Side-chain edits in a nanobody against a mycobacterial oxidoreductase

A binder at this site on the deazaflavin-dependent oxidoreductase (nitroreductase family) of an unclassified Mycobacterium had to cover aromatic and aliphatic side chains spread over helices, strands and loops, without leaving buried polar groups unpaired. Every structure and outcome described here was predicted, and none rests on a binding measurement.

Target sequence: MAGSKYWYTALLRHTGRRSGKSYATPLMAMRVRDGFLIALPYGTNVDWLRNVQVAGRASLQLRGQTYEVADPVIVDPATALPQLSATMRNAIRWLGVKNYLKLRRASTAITSAPGFPFDSA

Starting nanobody (VHH): QVQLQESGGGLVQPGGSLRLSCAASGLTSSIKAMGWFRQAPGKEREFVAMIKLRDGRTDYADSVKGRFTISRDNGKNTVYLQMDSLKPEDTAVYYCAALRLLPPTDGIAGASISWGQGTQVTVSS

The two are predicted to dock like this:
Amino acid sequence: MAGSKYWYTALLRHTGRRSGKSYATPLMAMRVRDGFLIALPYGTNVDWLRNVQVAGRASLQLRGQTYEVADPVIVDPATALPQLSATMRNAIRWLGVKNYLKLRRASTAITSAPGFPFDSA
Amino acid sequence: QVQLQESGGGLVQPGGSLRLSCAASGLTSSIKAMGWFRQAPGKEREFVAMIKLRDGRTDYADSVKGRFTISRDNGKNTVYLQMDSLKPEDTAVYYCAALRLLPPTDGIAGASISWGQGTQVTVSS
Repeated sequence: MAGSKYWYTALLRHTGRRSGKSYATPLMAMRVRDGFLIALPYGTNVDWLRNVQVAGRASLQLRGQTYEVADPVIVDPATALPQLSATMRNAIRWLGVKNYLKLRRASTAITSAPGFPFDSA
Repeated sequence: QVQLQESGGGLVQPGGSLRLSCAASGLTSSIKAMGWFRQAPGKEREFVAMIKLRDGRTDYADSVKGRFTISRDNGKNTVYLQMDSLKPEDTAVYYCAALRLLPPTDGIAGASISWGQGTQVTVSS
């Protein structure tokens, strides 16, 4: 879509806090300078979010690239919106979302397999 | 998903008028607000006007208040931007936007924005 390269369907991979199993949740992620913001229009009591909070980390796949993300923090609009471009800030404010998940992009060594880090040879 | 089709752009002299239309199709029940943004060459896309579909409340950028009017049809899937008293600084590509909320059970959780392809408005003498 023209003019909105920061609004893509992403696949968030997370570990079930009760089951220990891996899950993948499709969601819309907003890329920011040091990570990602995800709007939480249904509040903070959702299973994928609790899994990420318990693990402290997750994997986010976006446009063929995989990012390791960490340090989940729930932030309010006053913290989230200034991190967005003016275009995205003005668009998303109309939805009245009160909570956002901030995920920091973790440093990852480049490996031989696309999308997943391995120990370097 | 939601597809947005803009129309109504063109060339107009200062002081003239244009009416833009945006028709939404696809998963339109997820749309909570529709509106218009514009982008002039070398500038970032900026907010112009927005209407909430449930209650019809509107908002406008200060630069267009009193000159532009956003409205919707009774079917809620088409919005219009009436642009009066046009000025050269209104020259831009105008993009329709649809702000959507998707419940977790629809495959894409959370909030998103859909954009149209854009329609050119040129105001020059």

Numbering is sequential along each chain, not an antibody scheme, and all edits were in the binder. Initially, binder Phe37, Phe47, Met50 and Lys52 lay against the helical stretch from target Thr87 to Leu95, and binder Asp59 formed a salt bridge with target Arg93. The third complementarity-determining region (CDR3) reached across the neighbouring strands and loop.

Round 1 combined p.Ala33Ser in CDR1 with p.Gly110Ser in CDR3, and predicted affinity decreased sharply. Ala33 had grazed target Trp94, and Gly110 target Pro41 and Tyr42. The variant could not be placed reliably, and these faint contacts did not explain the loss.

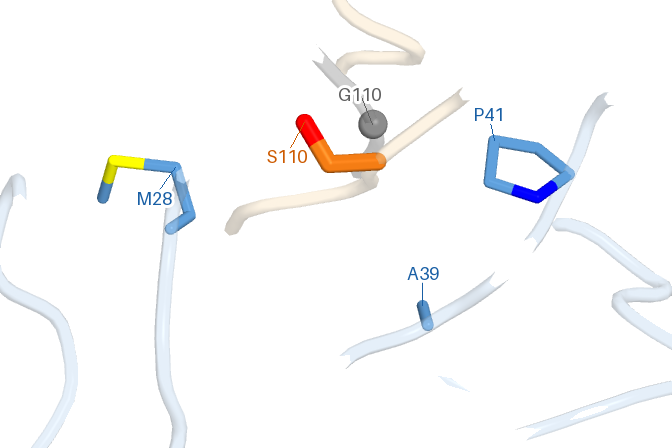
The p.Gly110Ser edit on the earlier pose, with the old residue gray, the new one orange, and target Met28, Ala39 and Pro41 blue. Here and below, any dashes link polar atoms that lie close in one sampled model; only those that persist from model to model count as bonds in the text.

With p.Leu101Glu and p.Ser114Gly, round 2 was predicted to bind far more weakly. Leu101 had rested on target Pro41 and Leu95, whereas Ser114 had no steady partner. No dependable complex emerged, plausibly because a carboxylate is costly to bury against nonpolar side chains.

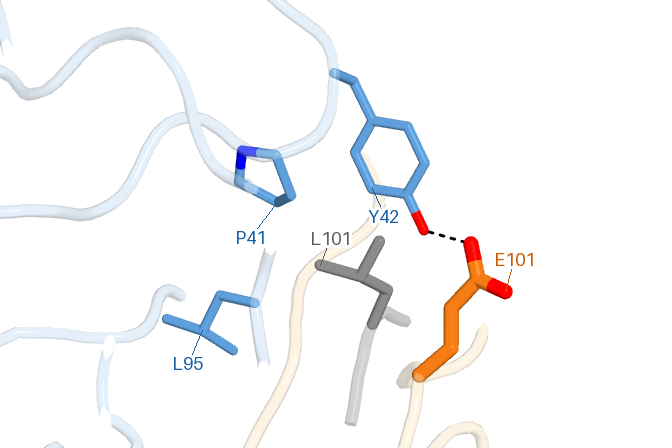
The p.Leu101Glu edit beside target Pro41, Tyr42 and Leu95.

Round 3 introduced p.Leu102Met, p.Ile108Val and p.Ser114Lys, which together were expected to hurt. Leu102 had made a backbone hydrogen bond to target Tyr42, and Ile108 had covered target Thr9, Leu27 and Met28. The new contacts were uncertain, leaving the cause unresolved.

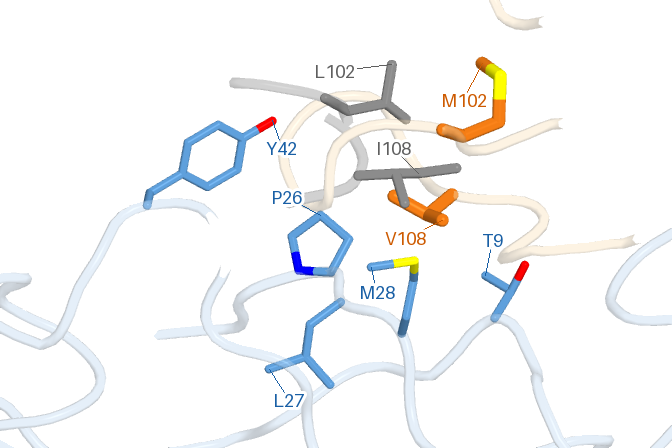
Edits p.Ile108Val and p.Leu102Met with target Thr9, Leu27, Met28 and Tyr42.

In round 4, p.Ala33Ser, p.Ile108Val and p.Ala111Arg made binding much less likely, by the model. Ala111 had lightly touched a nonpolar cluster including target Trp7, Met28, Ile92 and Leu95. Arginine may have been too large and polar there, although no reliable structure was available to confirm this.

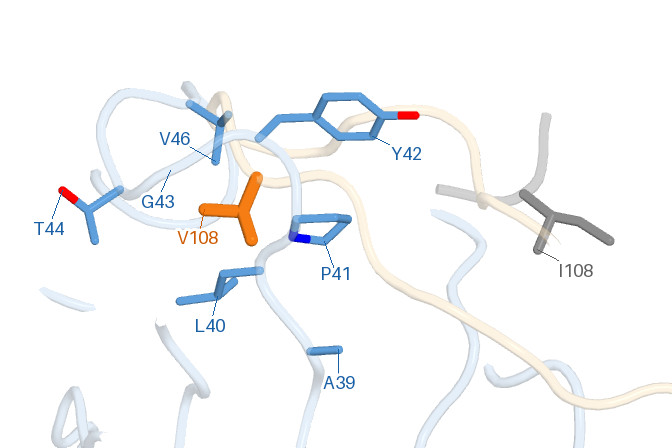
The p.Ile108Val edit on the earlier pose, with target Leu40, Pro41 and Tyr42.

Round 5 paired p.Ser112Lys with p.Ile113Phe, and the modelled interface deteriorated severely. Ser112 had brushed target Trp7 and Met28, and Ile113 had leaned on that tryptophan. The variant found no clear placement; crowding by phenylalanine was one possible reason. The starting design remained the running best.

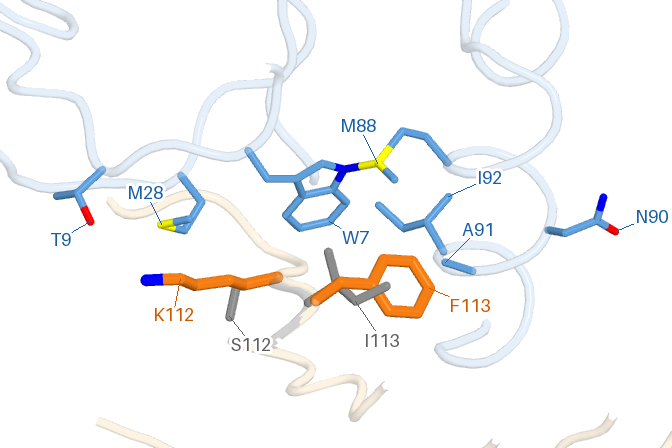
Edits p.Ile113Phe and p.Ser112Lys on the earlier pose, with target Trp7, Met28 and Ala91.

Round 6 paired p.Ile108Asn with p.Ser112Arg, and predicted affinity increased greatly. Arg112 replaced serine's glancing contacts with a hydrogen bond to the target Pro26 backbone and packing against target Leu27. Asn108 gave up isoleucine's packing, only skimming target Thr25, Pro26 and Trp48. Elsewhere, binder Arg45, Ala109 and Ile113 gained contacts with target Tyr6, Leu27 and Met28, respectively. Arginine's long reach probably contributed, though neither edit was tested alone. Both were carried forward.

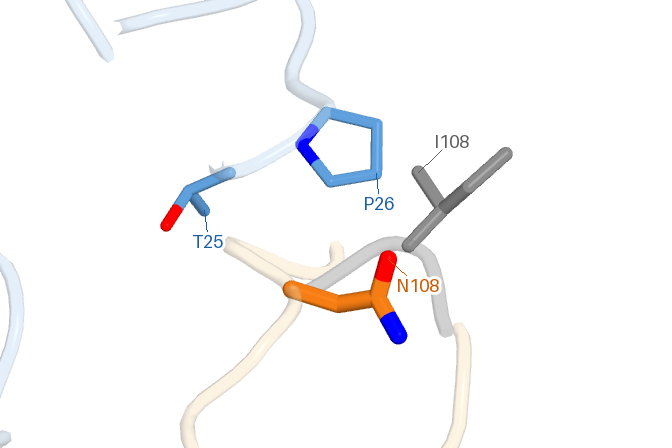
The p.Ile108Asn edit on the new pose, near target Thr25 and Pro26.

After p.Lys32Val, p.Leu101Met and p.Asn108Tyr in round 7, the nanobody was predicted to bind far more weakly than the running best. Lys32 had lain against target Leu95, and Leu101 against target Pro41 and Tyr42. Disturbed packing or tyrosine's bulk could have been responsible, but the new arrangement was too uncertain to tell.

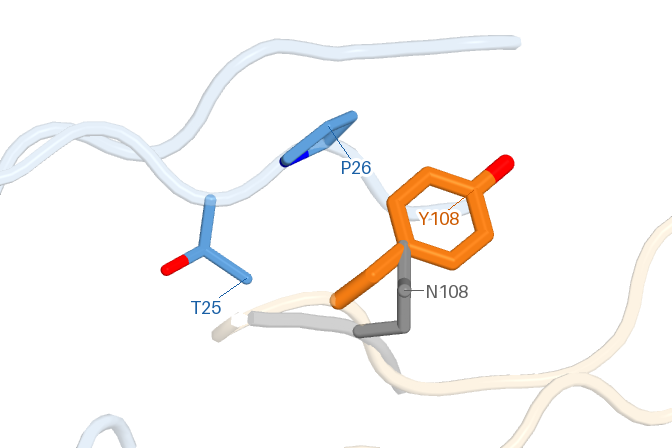
The p.Asn108Tyr edit near target Thr25 and Pro26.

The round 8 edits, p.Leu99Asp and p.Arg112Pro, were expected to hurt greatly, and gave no trustworthy complex. Aspartate put a charge where leucine had met target Ala91, Trp94 and Leu95, while proline could not donate arginine's hydrogen bond to target Pro26. Either change might explain the loss.

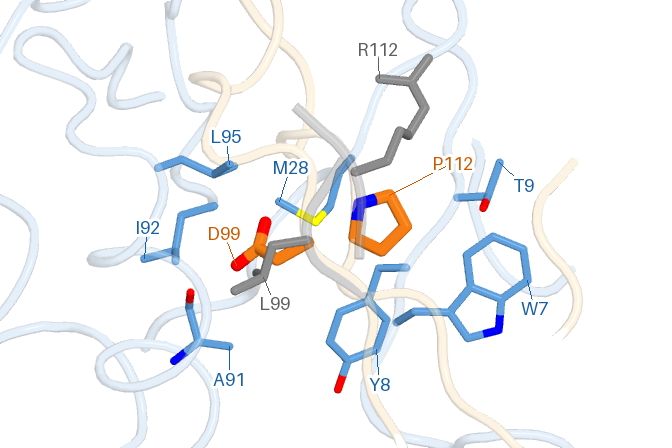
Edits p.Arg112Pro and p.Leu99Asp on the earlier pose, with target Trp7, Met28, Ala91 and Leu95.

Round 9 brought p.Leu99Met, p.Asp106Glu and p.Ala109Tyr, and the modelled interface improved. Ala109 had contacted target Leu27 and Trp48. Tyr109 kept both, extended to target Leu40, Pro41, Tyr42 and Val46, and formed a backbone-to-backbone hydrogen bond with target Pro26, suggesting that its ring filled a largely nonpolar hollow. Met99 retained target Ala91 and Leu95 but not Trp94, and Glu106 just reached target Tyr23. Although binder Arg45 lost target Tyr6, all three edits entered the running best.

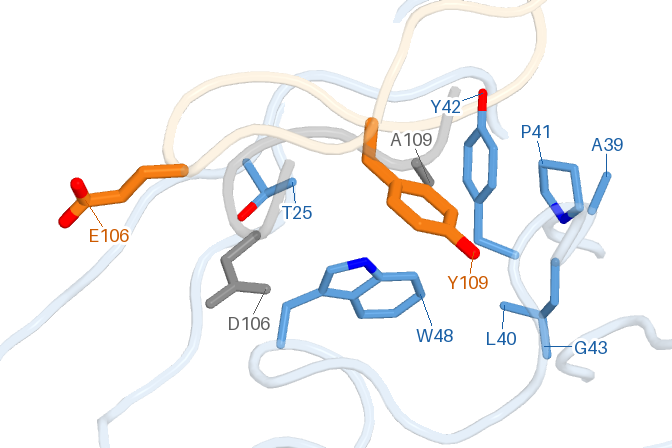
Edits p.Ala109Tyr and p.Asp106Glu with target Leu40, Pro41, Tyr42 and Trp48.

With p.Ala33Pro, p.Pro104Phe and p.Tyr109Asn in round 10, predicted affinity decreased steeply. Of tyrosine's partners, Asn109 kept only target Pro41. The binder shifted, its Arg112 lost target Pro26 and Leu27, and its Glu106 approached the like-charged target Asp47. Added packing by Pro33 on target Trp94 and Phe104 on target Val46 apparently could not compensate.

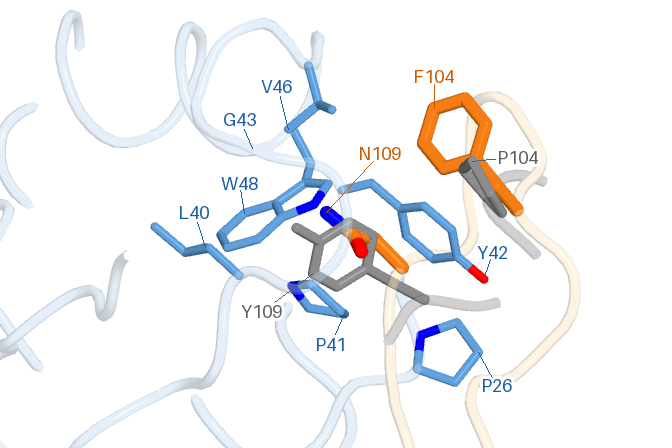
Edits p.Tyr109Asn and p.Pro104Phe with target Pro41, Tyr42, Val46 and Trp48.

Round 11, carrying p.Pro104Ala and p.Arg112Lys, was less likely to bind, by the model. Ala104 preserved proline's contact with target Tyr42, but Lys112 lost arginine's hold on target Pro26 and Leu27 and merely grazed target Trp7 and Met28. Positive charge alone therefore seemed an incomplete substitute for arginine.

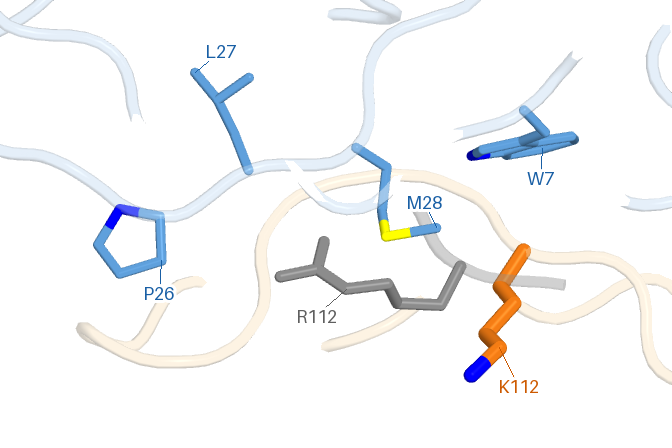
The p.Arg112Lys edit with target Trp7, Pro26, Leu27 and Met28.

Round 12 combined p.Leu101Asn, p.Pro104Gly and p.Arg112Lys, and binding was predicted to be much weaker. No clear binding geometry remained. Beyond the lysine edit, a polar amide replaced the leucine against target Pro41 and Leu95, and glycine may have loosened the loop beside target Tyr42.

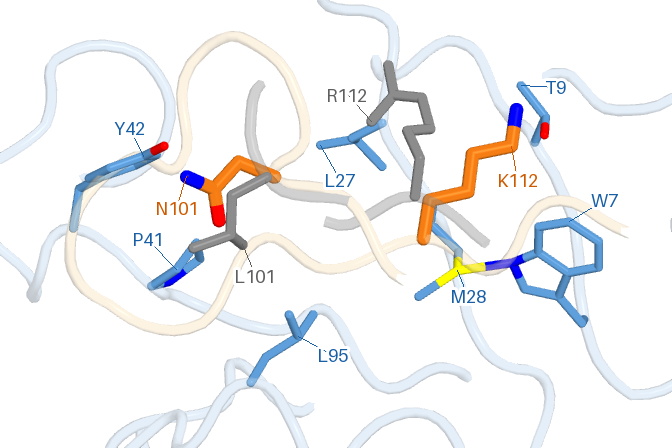
Edits p.Arg112Lys and p.Leu101Asn on the earlier pose, with target Met28, Pro41 and Leu95.

Under p.Leu102Lys and p.Tyr109Arg in round 13, the modelled interface deteriorated sharply. Lys102 kept the backbone hydrogen bond to target Tyr42, but Arg109 only brushed target Pro26, Leu27 and Met28. The binder moved again, losing contacts made by its Arg112 and Ile113. As in round 10, a polar side chain appeared unable to replace the aromatic ring.

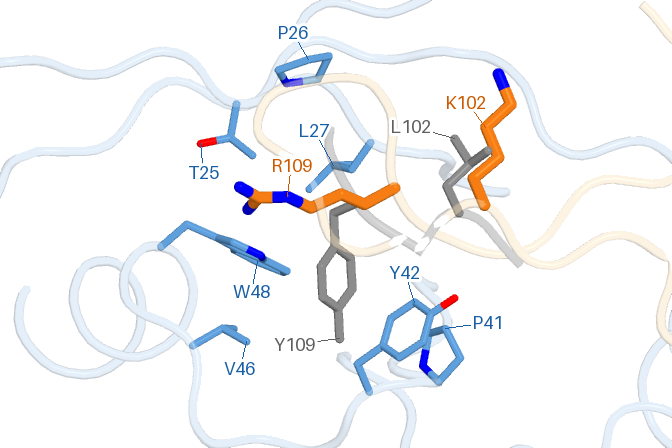
Edits p.Tyr109Arg and p.Leu102Lys with target Pro26, Leu27, Tyr42 and Trp48.

Round 14 introduced p.Met99Leu, p.Pro103Asp and p.Pro104Ala, making binding far less likely, by the model. Both prolines had bordered target Tyr42, and the variant could not be positioned with confidence. Because Leu99 and Ala104 had each appeared in well-defined complexes, suspicion fell on Asp103 or on removing both stiffening prolines together.

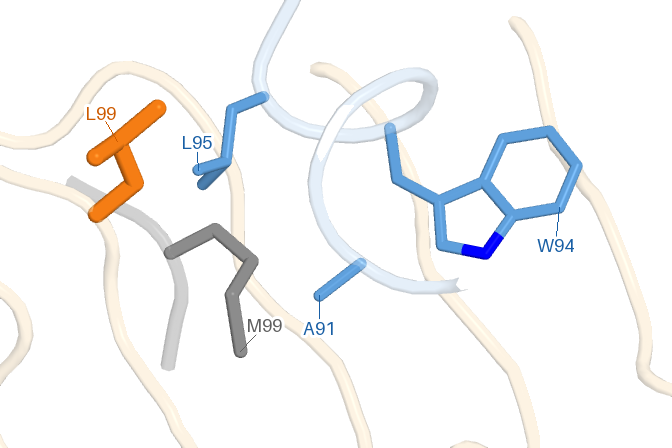
The p.Met99Leu edit beside target Ala91, Trp94 and Leu95.

With p.Met99Ile and p.Asn108Val, round 15 was predicted to bind more tightly. Where asparagine had scarcely met target Pro26, Val108 settled against target Pro26, Leu27 and Met28, a plausible match for a small nonpolar side chain. Ile99 kept methionine's partners. Binder Tyr109 gained a backbone hydrogen bond to target Met28, and binder Ala111 gained one to target Trp7 along with packing on target Leu95. In exchange, binder Leu101 left target Leu95 and binder Arg112 lost target Pro26 and Leu27, so arginine's hydrogen bond was dispensable here. Both edits were kept.

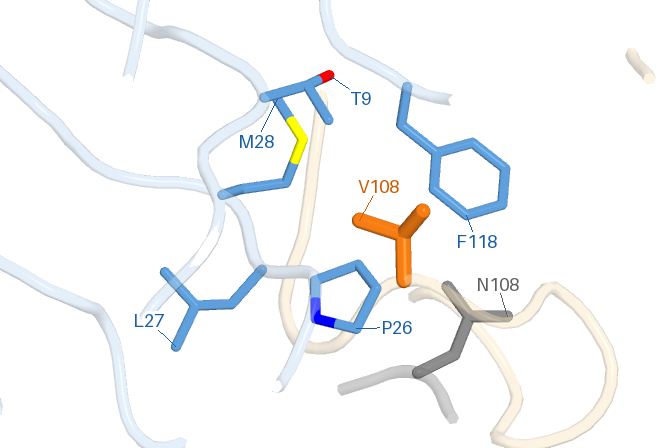
The p.Asn108Val edit with target Thr9, Pro26, Leu27 and Met28.

Round 16 brought p.Arg100Ile, p.Leu101Phe and p.Leu102Val, and predicted affinity decreased greatly. Ile100 lost arginine's faint contact with target Leu95. Phe101 traded target Tyr42 for Leu95 and Val97, and Val102 kept its backbone hydrogen bond but no longer reached target Met28. Binder Phe37 also lost target Asn90. These modest changes only partly explained so large a decline.

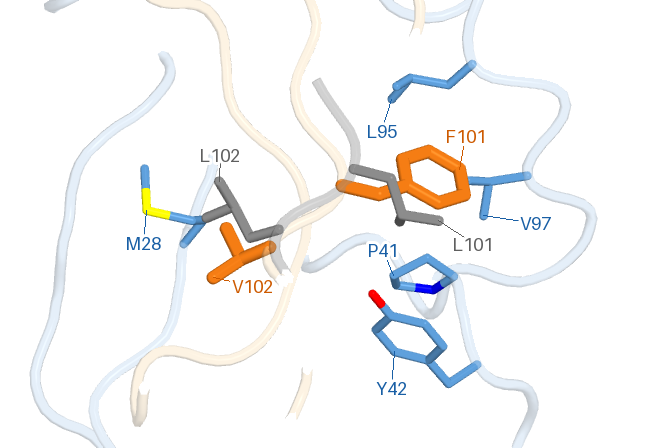
Edits p.Leu101Phe and p.Leu102Val with target Met28, Pro41, Tyr42, Leu95 and Val97.

The best design overall came from round 15 and was predicted to bind far more tightly than the start, with a confidently modelled interface. Its net edits, all in CDR3, were p.Leu99Ile, p.Asp106Glu, p.Ile108Val, p.Ala109Tyr and p.Ser112Arg.

Final nanobody: QVQLQESGGGLVQPGGSLRLSCAASGLTSSIKAMGWFRQAPGKEREFVAMIKLRDGRTDYADSVKGRFTISRDNGKNTVYLQMDSLKPEDTAVYYCAAIRLLPPTEGVYGARISWGQGTQVTVSS

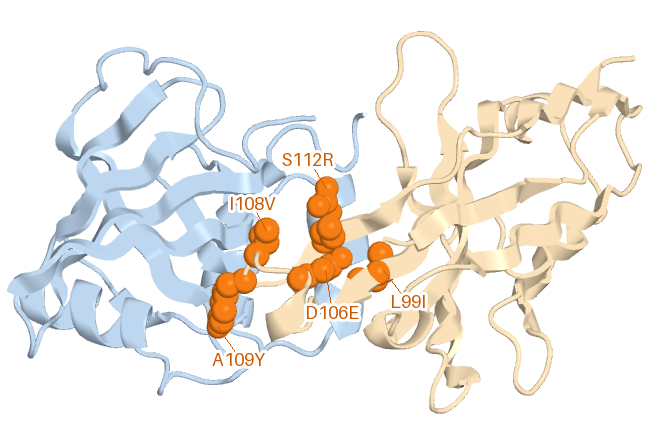
The final complex, with the target pale blue, the binder pale orange and side chains differing from the start as orange spheres.

For this target, the predictions favored a largely nonpolar CDR3 face secured by backbone hydrogen bonds. They favored tyrosine at binder position 109, among target Leu27, Leu40, Pro41, Tyr42 and Trp48; a nonpolar chain at 99 against target Ala91 and Leu95; and leucines at 101 and 102 beside target Tyr42. Valine suited 108 alongside Ile99, Tyr109 and Arg112, although earlier combinations containing it fared poorly. Arginine was preferred at 112, and binder Gly110 and Ala111 stayed small. Binder Phe37, Phe47, Met50, Lys52 and Asp59 held the target helix but were never varied. The predictions disfavored combinations with charged or amide side chains at 99, 101 or 109, arginine at 111, lysine or proline at 112, or loss of the prolines at 103 and 104. Since every round changed several residues, each preference remained an inference.